# A nanobody against the helical face of a bAvd-like protein

A tryptophan stood out on the target's helical surface, with a tyrosine and an isoleucine nearby and charged side chains spread across the rest of the site. The target was a bAvd-like domain-containing protein from the Patescibacteria group, and the sequence used may be just one domain of it.

Target sequence: MSITRKLVQTYKLWHEFLAKFPKHSKHTLGTKIDLLFLETIEFIVGANYTDKIEKIISLKRASVKLDLLKFFLQISWEVKSLDNKKYISLSEKLNEIGRMLGGWIKSIK

The binder was a nanobody, a single antibody domain with three binding loops called CDR1, CDR2 and CDR3.

Starting sequence: QLQLVESGGGLVQAGGSMRLSCAASRNIVNYLVGWHRQAPGKQRELVAKILFGATEYADSVKGRFTISRDNTKNTVYLQMNSLKVEDTAVYYCAADSWWSGERYWGQGTQVTVSS

Residues were numbered sequentially along each chain, without an antibody numbering scheme. At the start, CDR2 lay against the target's Trp77, Tyr87 and Ile88, CDR1 touched its Glu92, and CDR3 reached its Lys70, Phe71, Asn95 and Arg99.

Every structure and effect described here came from a computational prediction, and none was measured. Each variant carried one or two swaps, chosen by a script, and was compared with the template, meaning the best design up to that point.

## CDR2 and the target's aromatic patch

The K49H variant was predicted to bind more tightly and became the template. The binder's Lys49, in CDR2, had rested against the target's Ile88 and Glu92, forming a salt bridge with the latter. Histidine kept both neighbours but gave up the bridge. Losing a charge pair is no obvious benefit, so the contacts did not explain the gain.

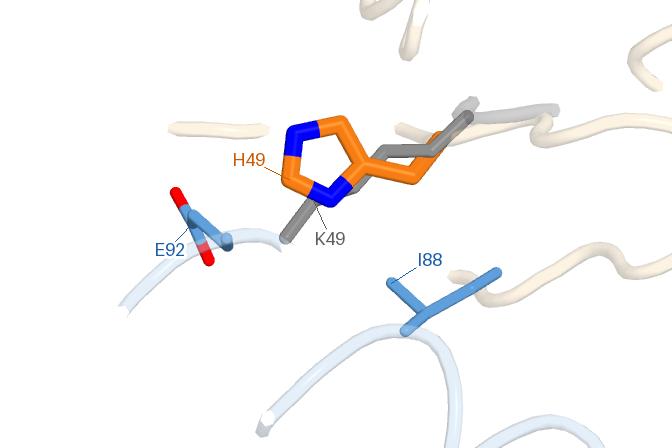
K49H, with the old side chain in gray, the new one in orange and the target's Ile88 and Glu92 in blue. Here and below, any dashes link polar atoms that lie close in one sampled model; only those that persist from model to model count as bonds in the text.

F52N, further along CDR2, was predicted to be advantageous and was carried forward with His49. Phenylalanine had lain against the target's Gln74 and Trp77. The smaller asparagine still met Trp77 and added a hydrogen bond to the target's Tyr87, while a backbone hydrogen bond between binder Ser100 and target Arg99 disappeared. The new polar contact may have helped, or the site may simply have been better off without a rigid ring.

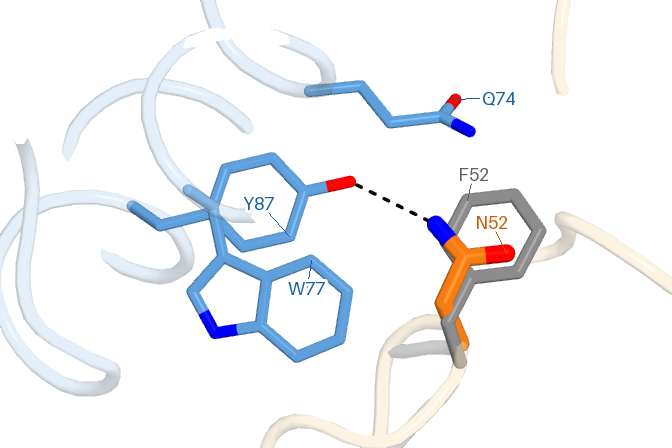
F52N beside the target's Gln74, Trp77 and Tyr87.

## CDR3 around the target's Arg99

In CDR3, S100N was predicted to be tolerated, and the template stayed as it was. Serine had only grazed the target's Asn95, Gly98 and Arg99. Asparagine also came within reach of the target's Asp67 and Lys70, but none of these brushes became a firm contact.

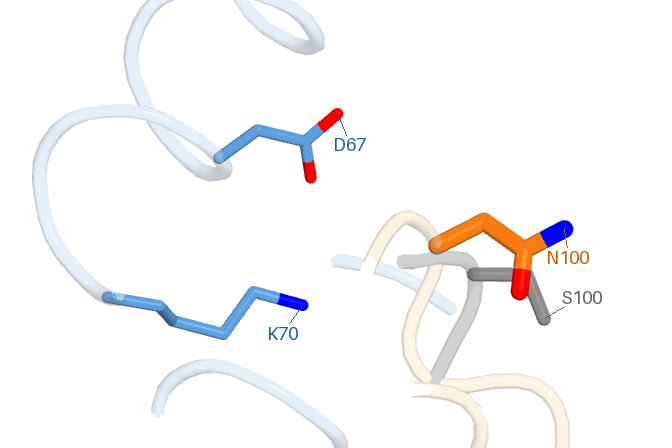
S100N with the target's Asp67 and Lys70.

E102Q left predicted binding about the same and was not kept. Both glutamate and glutamine sat at the fringe of the target's Arg99. Because this swap removed a negative charge while nearly preserving shape, it suggested that the charge had contributed little from there.

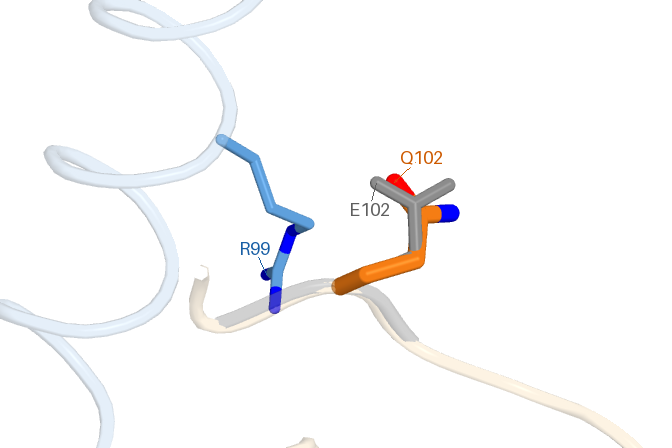
E102Q near the target's Arg99.

With D96E, the nanobody was predicted to bind more weakly, so Asp96 stayed. This CDR3 aspartate had pressed against the target's Asn95, hydrogen-bonded to it and formed a salt bridge with target Arg99. Glutamate did all of that too, but its extra methylene brought its charge close to the target's Glu92. That residue lost its contact with binder His49 and its salt bridge with binder Arg103. Repulsion between the acids probably outweighed the return of the binder's Ser100 backbone bond.

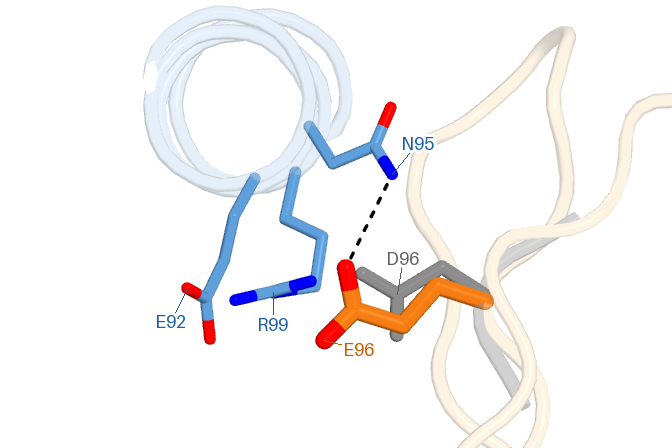
D96E among the target's Glu92, Asn95 and Arg99.

The swap R103I was predicted to be damaging and was dropped. The binder's Arg103 had paired with the target's Glu92 while lying against the like-charged target Arg99. Isoleucine still touched Arg99 but could form no salt bridge, which may have cost more than relieving the repulsion gained. Contacts shifted elsewhere too: binder Asn52 left target Trp77, and binder Trp98 traded its backbone bond to target Lys70 for contacts with target Asp67 and Asn95.

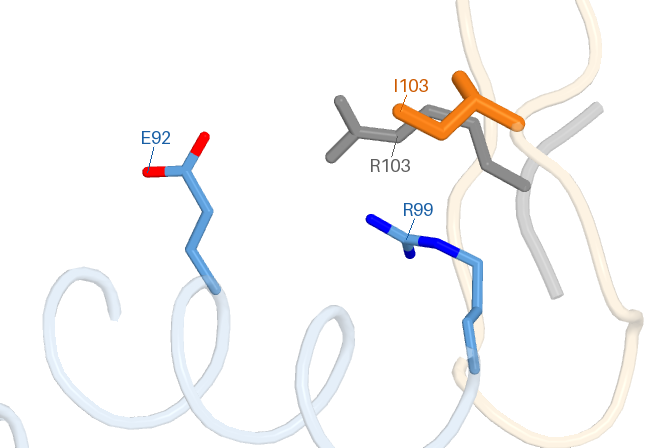
R103I with the target's Glu92 and Arg99.

## The middle of CDR2 and the base of CDR3

G53M made no appreciable difference to predicted binding, and the template kept its glycine. That CDR2 residue had scarcely reached the target's Trp77, whereas methionine settled against it. There appeared to be room for a side chain here, but little reward for supplying one.

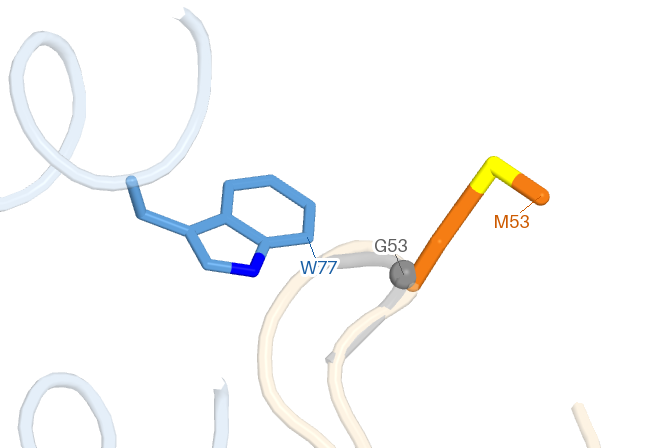
G53M next to the target's Trp77.

A variant combining T55I and R103S was predicted to bind far more weakly and was discarded. In CDR2, Thr55 had only skimmed the target's Asn84 and Ile88, and Ile55 made a backbone hydrogen bond to Asn84. In CDR3, Ser103 lacked the salt bridge to target Glu92, and binder Asp96 lost its hydrogen bond to target Asn95. The R103I result made the missing arginine a plausible cause, although the two swaps could not be separated.

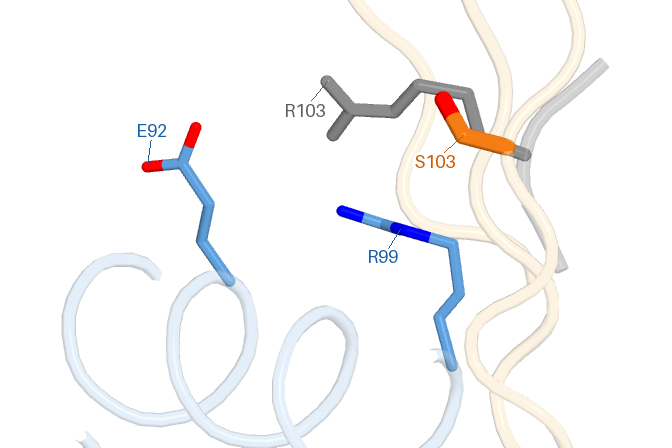
R103S with the target's Glu92 and Arg99.

R103E on its own was predicted to be severely damaging, leaving Arg103 in place. Glutamate remained against the target's Arg99, but it put a negative charge where target Glu92 had had a positive partner. Hydrogen bonds from binder Asp96 to target Asn95 and from the binder's Gly101 backbone to target Arg99 also vanished. Arginine may therefore have helped both to balance the local acids and to position CDR3.

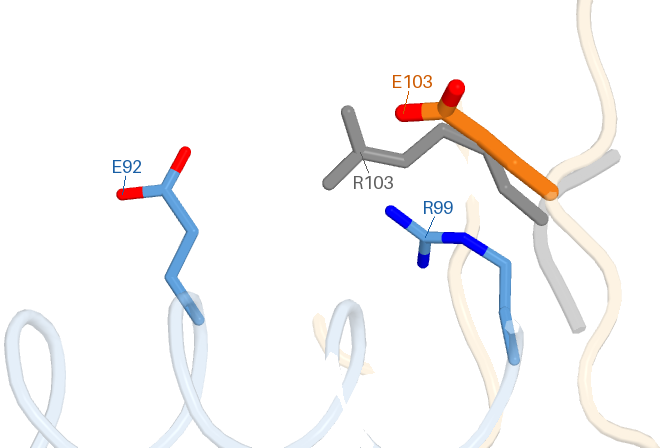
R103E beside the target's Glu92 and Arg99.

## CDR2 along the target's Tyr87 and Ile88

N52M was predicted to be tolerated, without displacing the template. Methionine gave up the hydrogen bond to the target's Tyr87 and lay against its Gln74 and Trp77, as phenylalanine once had. The backbone bond between binder Ser100 and target Arg99 also returned. The Tyr87 bond thus seemed dispensable, with a flexible nonpolar chain serving about as well as a small amide.

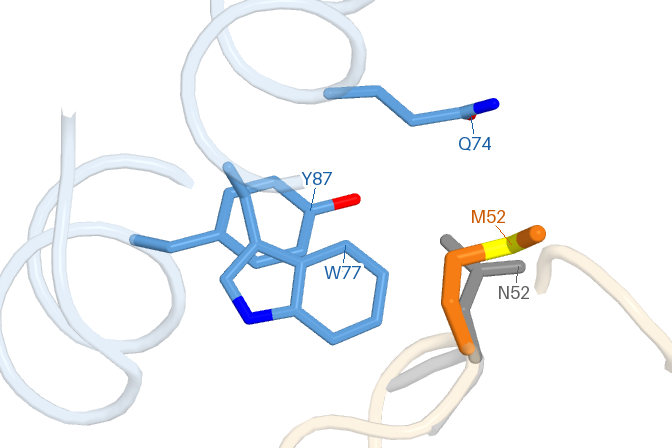
N52M with the target's Gln74, Trp77 and Tyr87.

The reversal H49K was predicted to bind about as tightly as the template, so His49 remained. Lysine recovered its salt bridge with the target's Glu92, and binder Leu51 gained a contact with target Ile88. Histidine had been favored when binder position 52 held phenylalanine, yet showed no clear advantage alongside Asn52. Its benefit may have depended on the surrounding sequence.

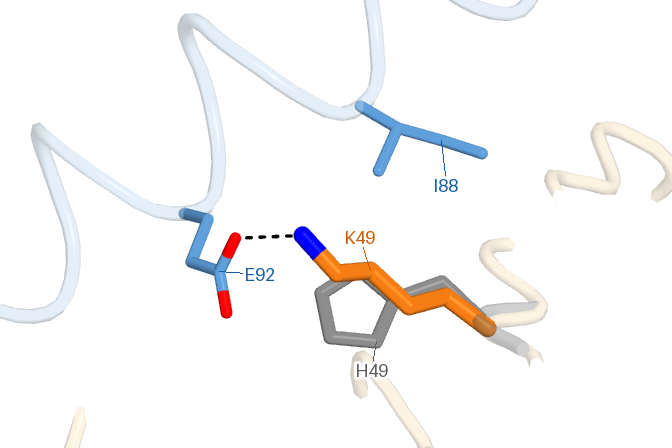
H49K against the target's Ile88 and Glu92.

Weaker binding was predicted for L51M, which was set aside. The binder's Leu51 had leaned on the target's Tyr87, and methionine kept that contact while extending to target Ser91. The added contact did not account for the loss. Possibly the branched, less flexible leucine fitted the tyrosine ring better.

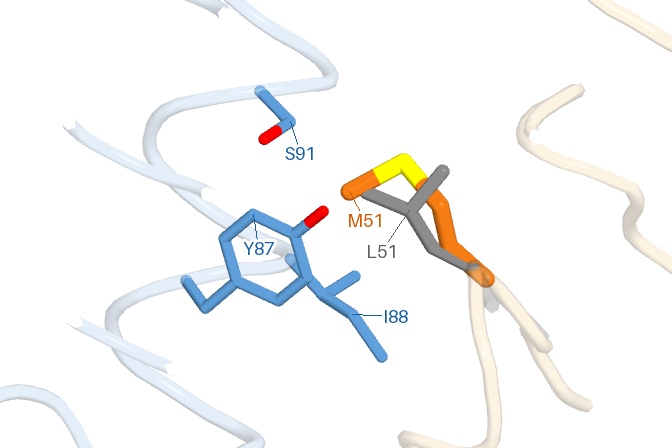
L51M near the target's Tyr87, Ile88 and Ser91.

Together, L51Y and A54Q were predicted to be severely damaging, and neither was kept. In the template, Leu51 met the target's Tyr87, while Ala54 nestled among its Trp77, Asn84, Tyr87 and Ile88. The variant could not be placed reliably on the target, so its contacts were unknown. Two larger side chains may have crowded this patch, but neither could be singled out.

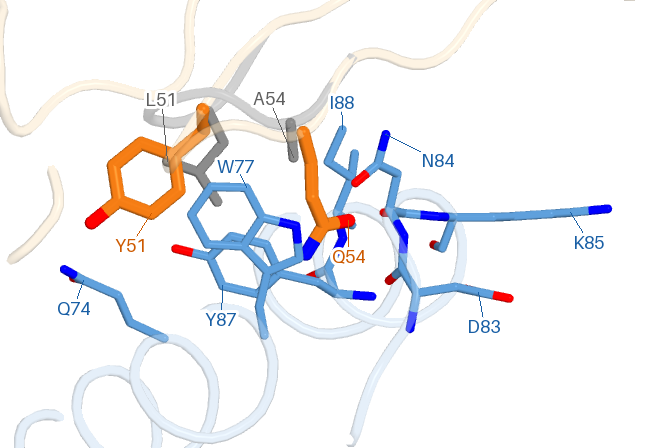
L51Y and A54Q laid onto the template's pose, with the target's Trp77, Asn84, Tyr87 and Ile88 among the residues drawn.

## Loop contacts from the target's Trp77 to its Arg99

The pair G53L and D96F was predicted to bind much more weakly, and the template was unchanged. Again, the modelled complex was too uncertain to interpret. Binder Gly53 had made only glancing contact with target Trp77, whereas phenylalanine could not reproduce the polar bonds from binder Asp96 to target Asn95 and Arg99. The earlier tolerance of G53M cast suspicion on D96F, though neither swap was tested alone.

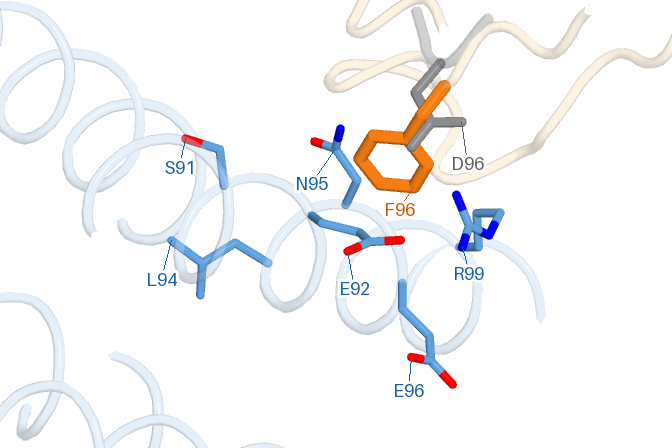
D96F laid onto the template's pose, near target residues including Glu92, Asn95 and Arg99.

G101N, in CDR3, was predicted to be damaging and was not adopted. Glycine had used its backbone to hydrogen-bond to the target's Arg99. Asparagine instead touched target Gly98 and bonded to its backbone, while binder Trp99 parted from target Asp67 and binder Arg103 lost its bridge to target Glu92. Making room for a side chain probably disturbed the loop.

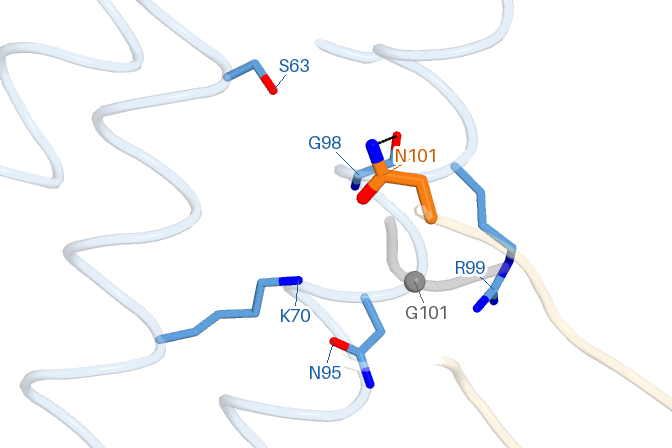
G101N with the target's Ser63, Lys70, Asn95, Gly98 and Arg99.

For W99M, predicted binding was essentially unchanged, and the template was retained. The binder's Trp99 had rested on the target's Asp67 and made a backbone hydrogen bond to its Lys70. Methionine preserved both interactions, suggesting that this CDR3 position did not need a large aromatic ring.

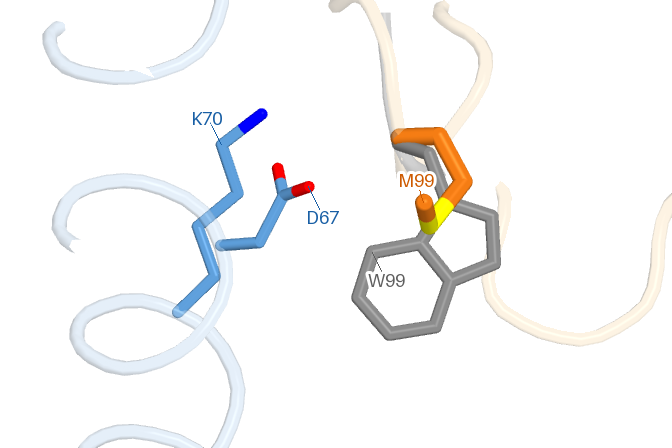
W99M beside the target's Asp67 and Lys70.

G53A was predicted to be tolerated but offered no gain, so glycine stayed. Alanine's methyl group turned a marginal approach to the target's Trp77 into a direct contact. As with methionine at this CDR2 position, covering more of the tryptophan seemed to count for little.

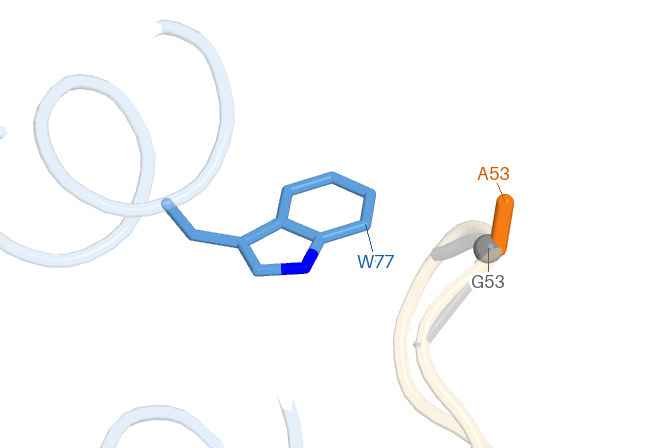
G53A next to the target's Trp77.

## Around the target's Lys70, Lys85 and Ile88

The variant carrying E56D and W99R was predicted to bind more tightly, and both swaps entered the template. In CDR2, Glu56 had touched the target's Lys85 and Ile88, and the shorter aspartate met only Lys85. In CDR3, the binder's new Arg99 kept the backbone bond to target Lys70 but no longer rested on target Asp67. An acid near lysine and a base near aspartate were chemically reasonable, yet no new salt bridge appeared. The contacts left the gain unexplained, and neither swap could take sole credit.

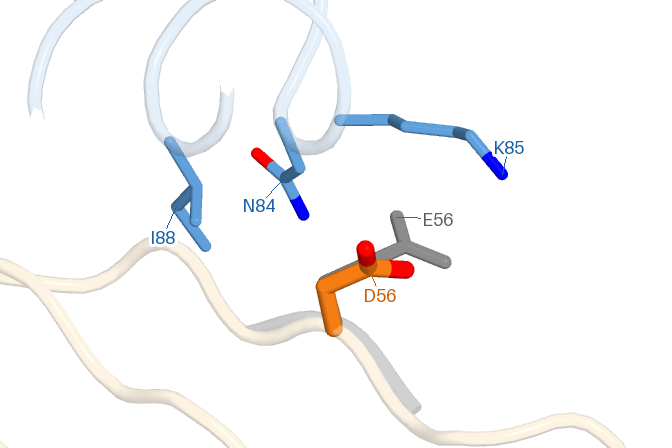
E56D with the target's Asn84, Lys85 and Ile88.

A54I was predicted to bind far more weakly, so Ala54 was retained. Isoleucine touched the same target residues as alanine: Trp77, Asn84, Tyr87 and Ile88. Elsewhere, binder Leu32 and Leu51 gained contact with Ile88, and the binder's Ser100 backbone bonded to target Asp67. However, binder Asp56 left target Lys85, and the binder's Arg99 and Gly101 lost their backbone bonds to the target. The bulkier side chain probably acted as a wedge, shifting the nanobody enough to affect CDR3.

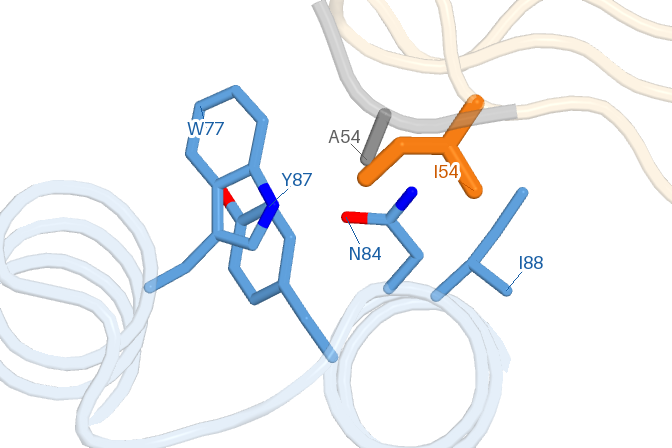
A54I among the target's Trp77, Asn84, Tyr87 and Ile88.

## The interface as a whole

The best design carried K49H, F52N, E56D and W99R. It was predicted to bind far more tightly than the starting nanobody, and its interface was modelled with confidence.

Final sequence: QLQLVESGGGLVQAGGSMRLSCAASRNIVNYLVGWHRQAPGKQRELVAHILNGATDYADSVKGRFTISRDNTKNTVYLQMNSLKVEDTAVYYCAADSWRSGERYWGQGTQVTVSS

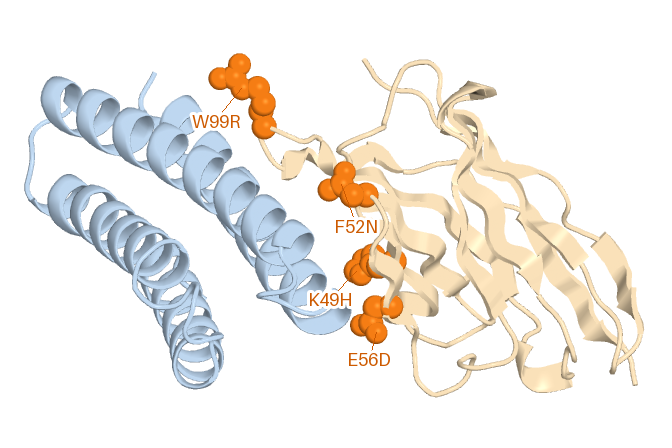
The final complex, with the target in pale blue, the binder in pale orange and the side chains that differ from the start as orange spheres.

Against the target's Trp77, Tyr87 and Ile88, the predictions favored a compact CDR2, with a small alanine at 54, leucine at 51, and asparagine or methionine in place of phenylalanine at 52. Once Asn52 was present, either histidine or lysine served at binder position 49. The binder's Asp56 and Arg99 were favored as a pair.

In CDR3, the predictions favored a short acid at 96 to engage the target's Asn95 and Arg99, glycine at 101 and arginine at 103. Every variant lacking that arginine fared worse, although its salt bridge to target Glu92 was absent from the final model and may not have been its whole contribution. The binder's Leu32 and Trp98 also sat in the interface, against target Glu92 and target Lys70 and Phe71 respectively, but were never varied. The single swaps at binder positions 53, 100 and 102 made little difference.

The changes to avoid, according to the predictions, were added bulk at binder positions 54 and 101, a longer side chain at 51 or 96, and removal or reversal of the positive charge at 103. On this surface, side-chain size and the placement of charge appeared to matter more than simply adding contacts.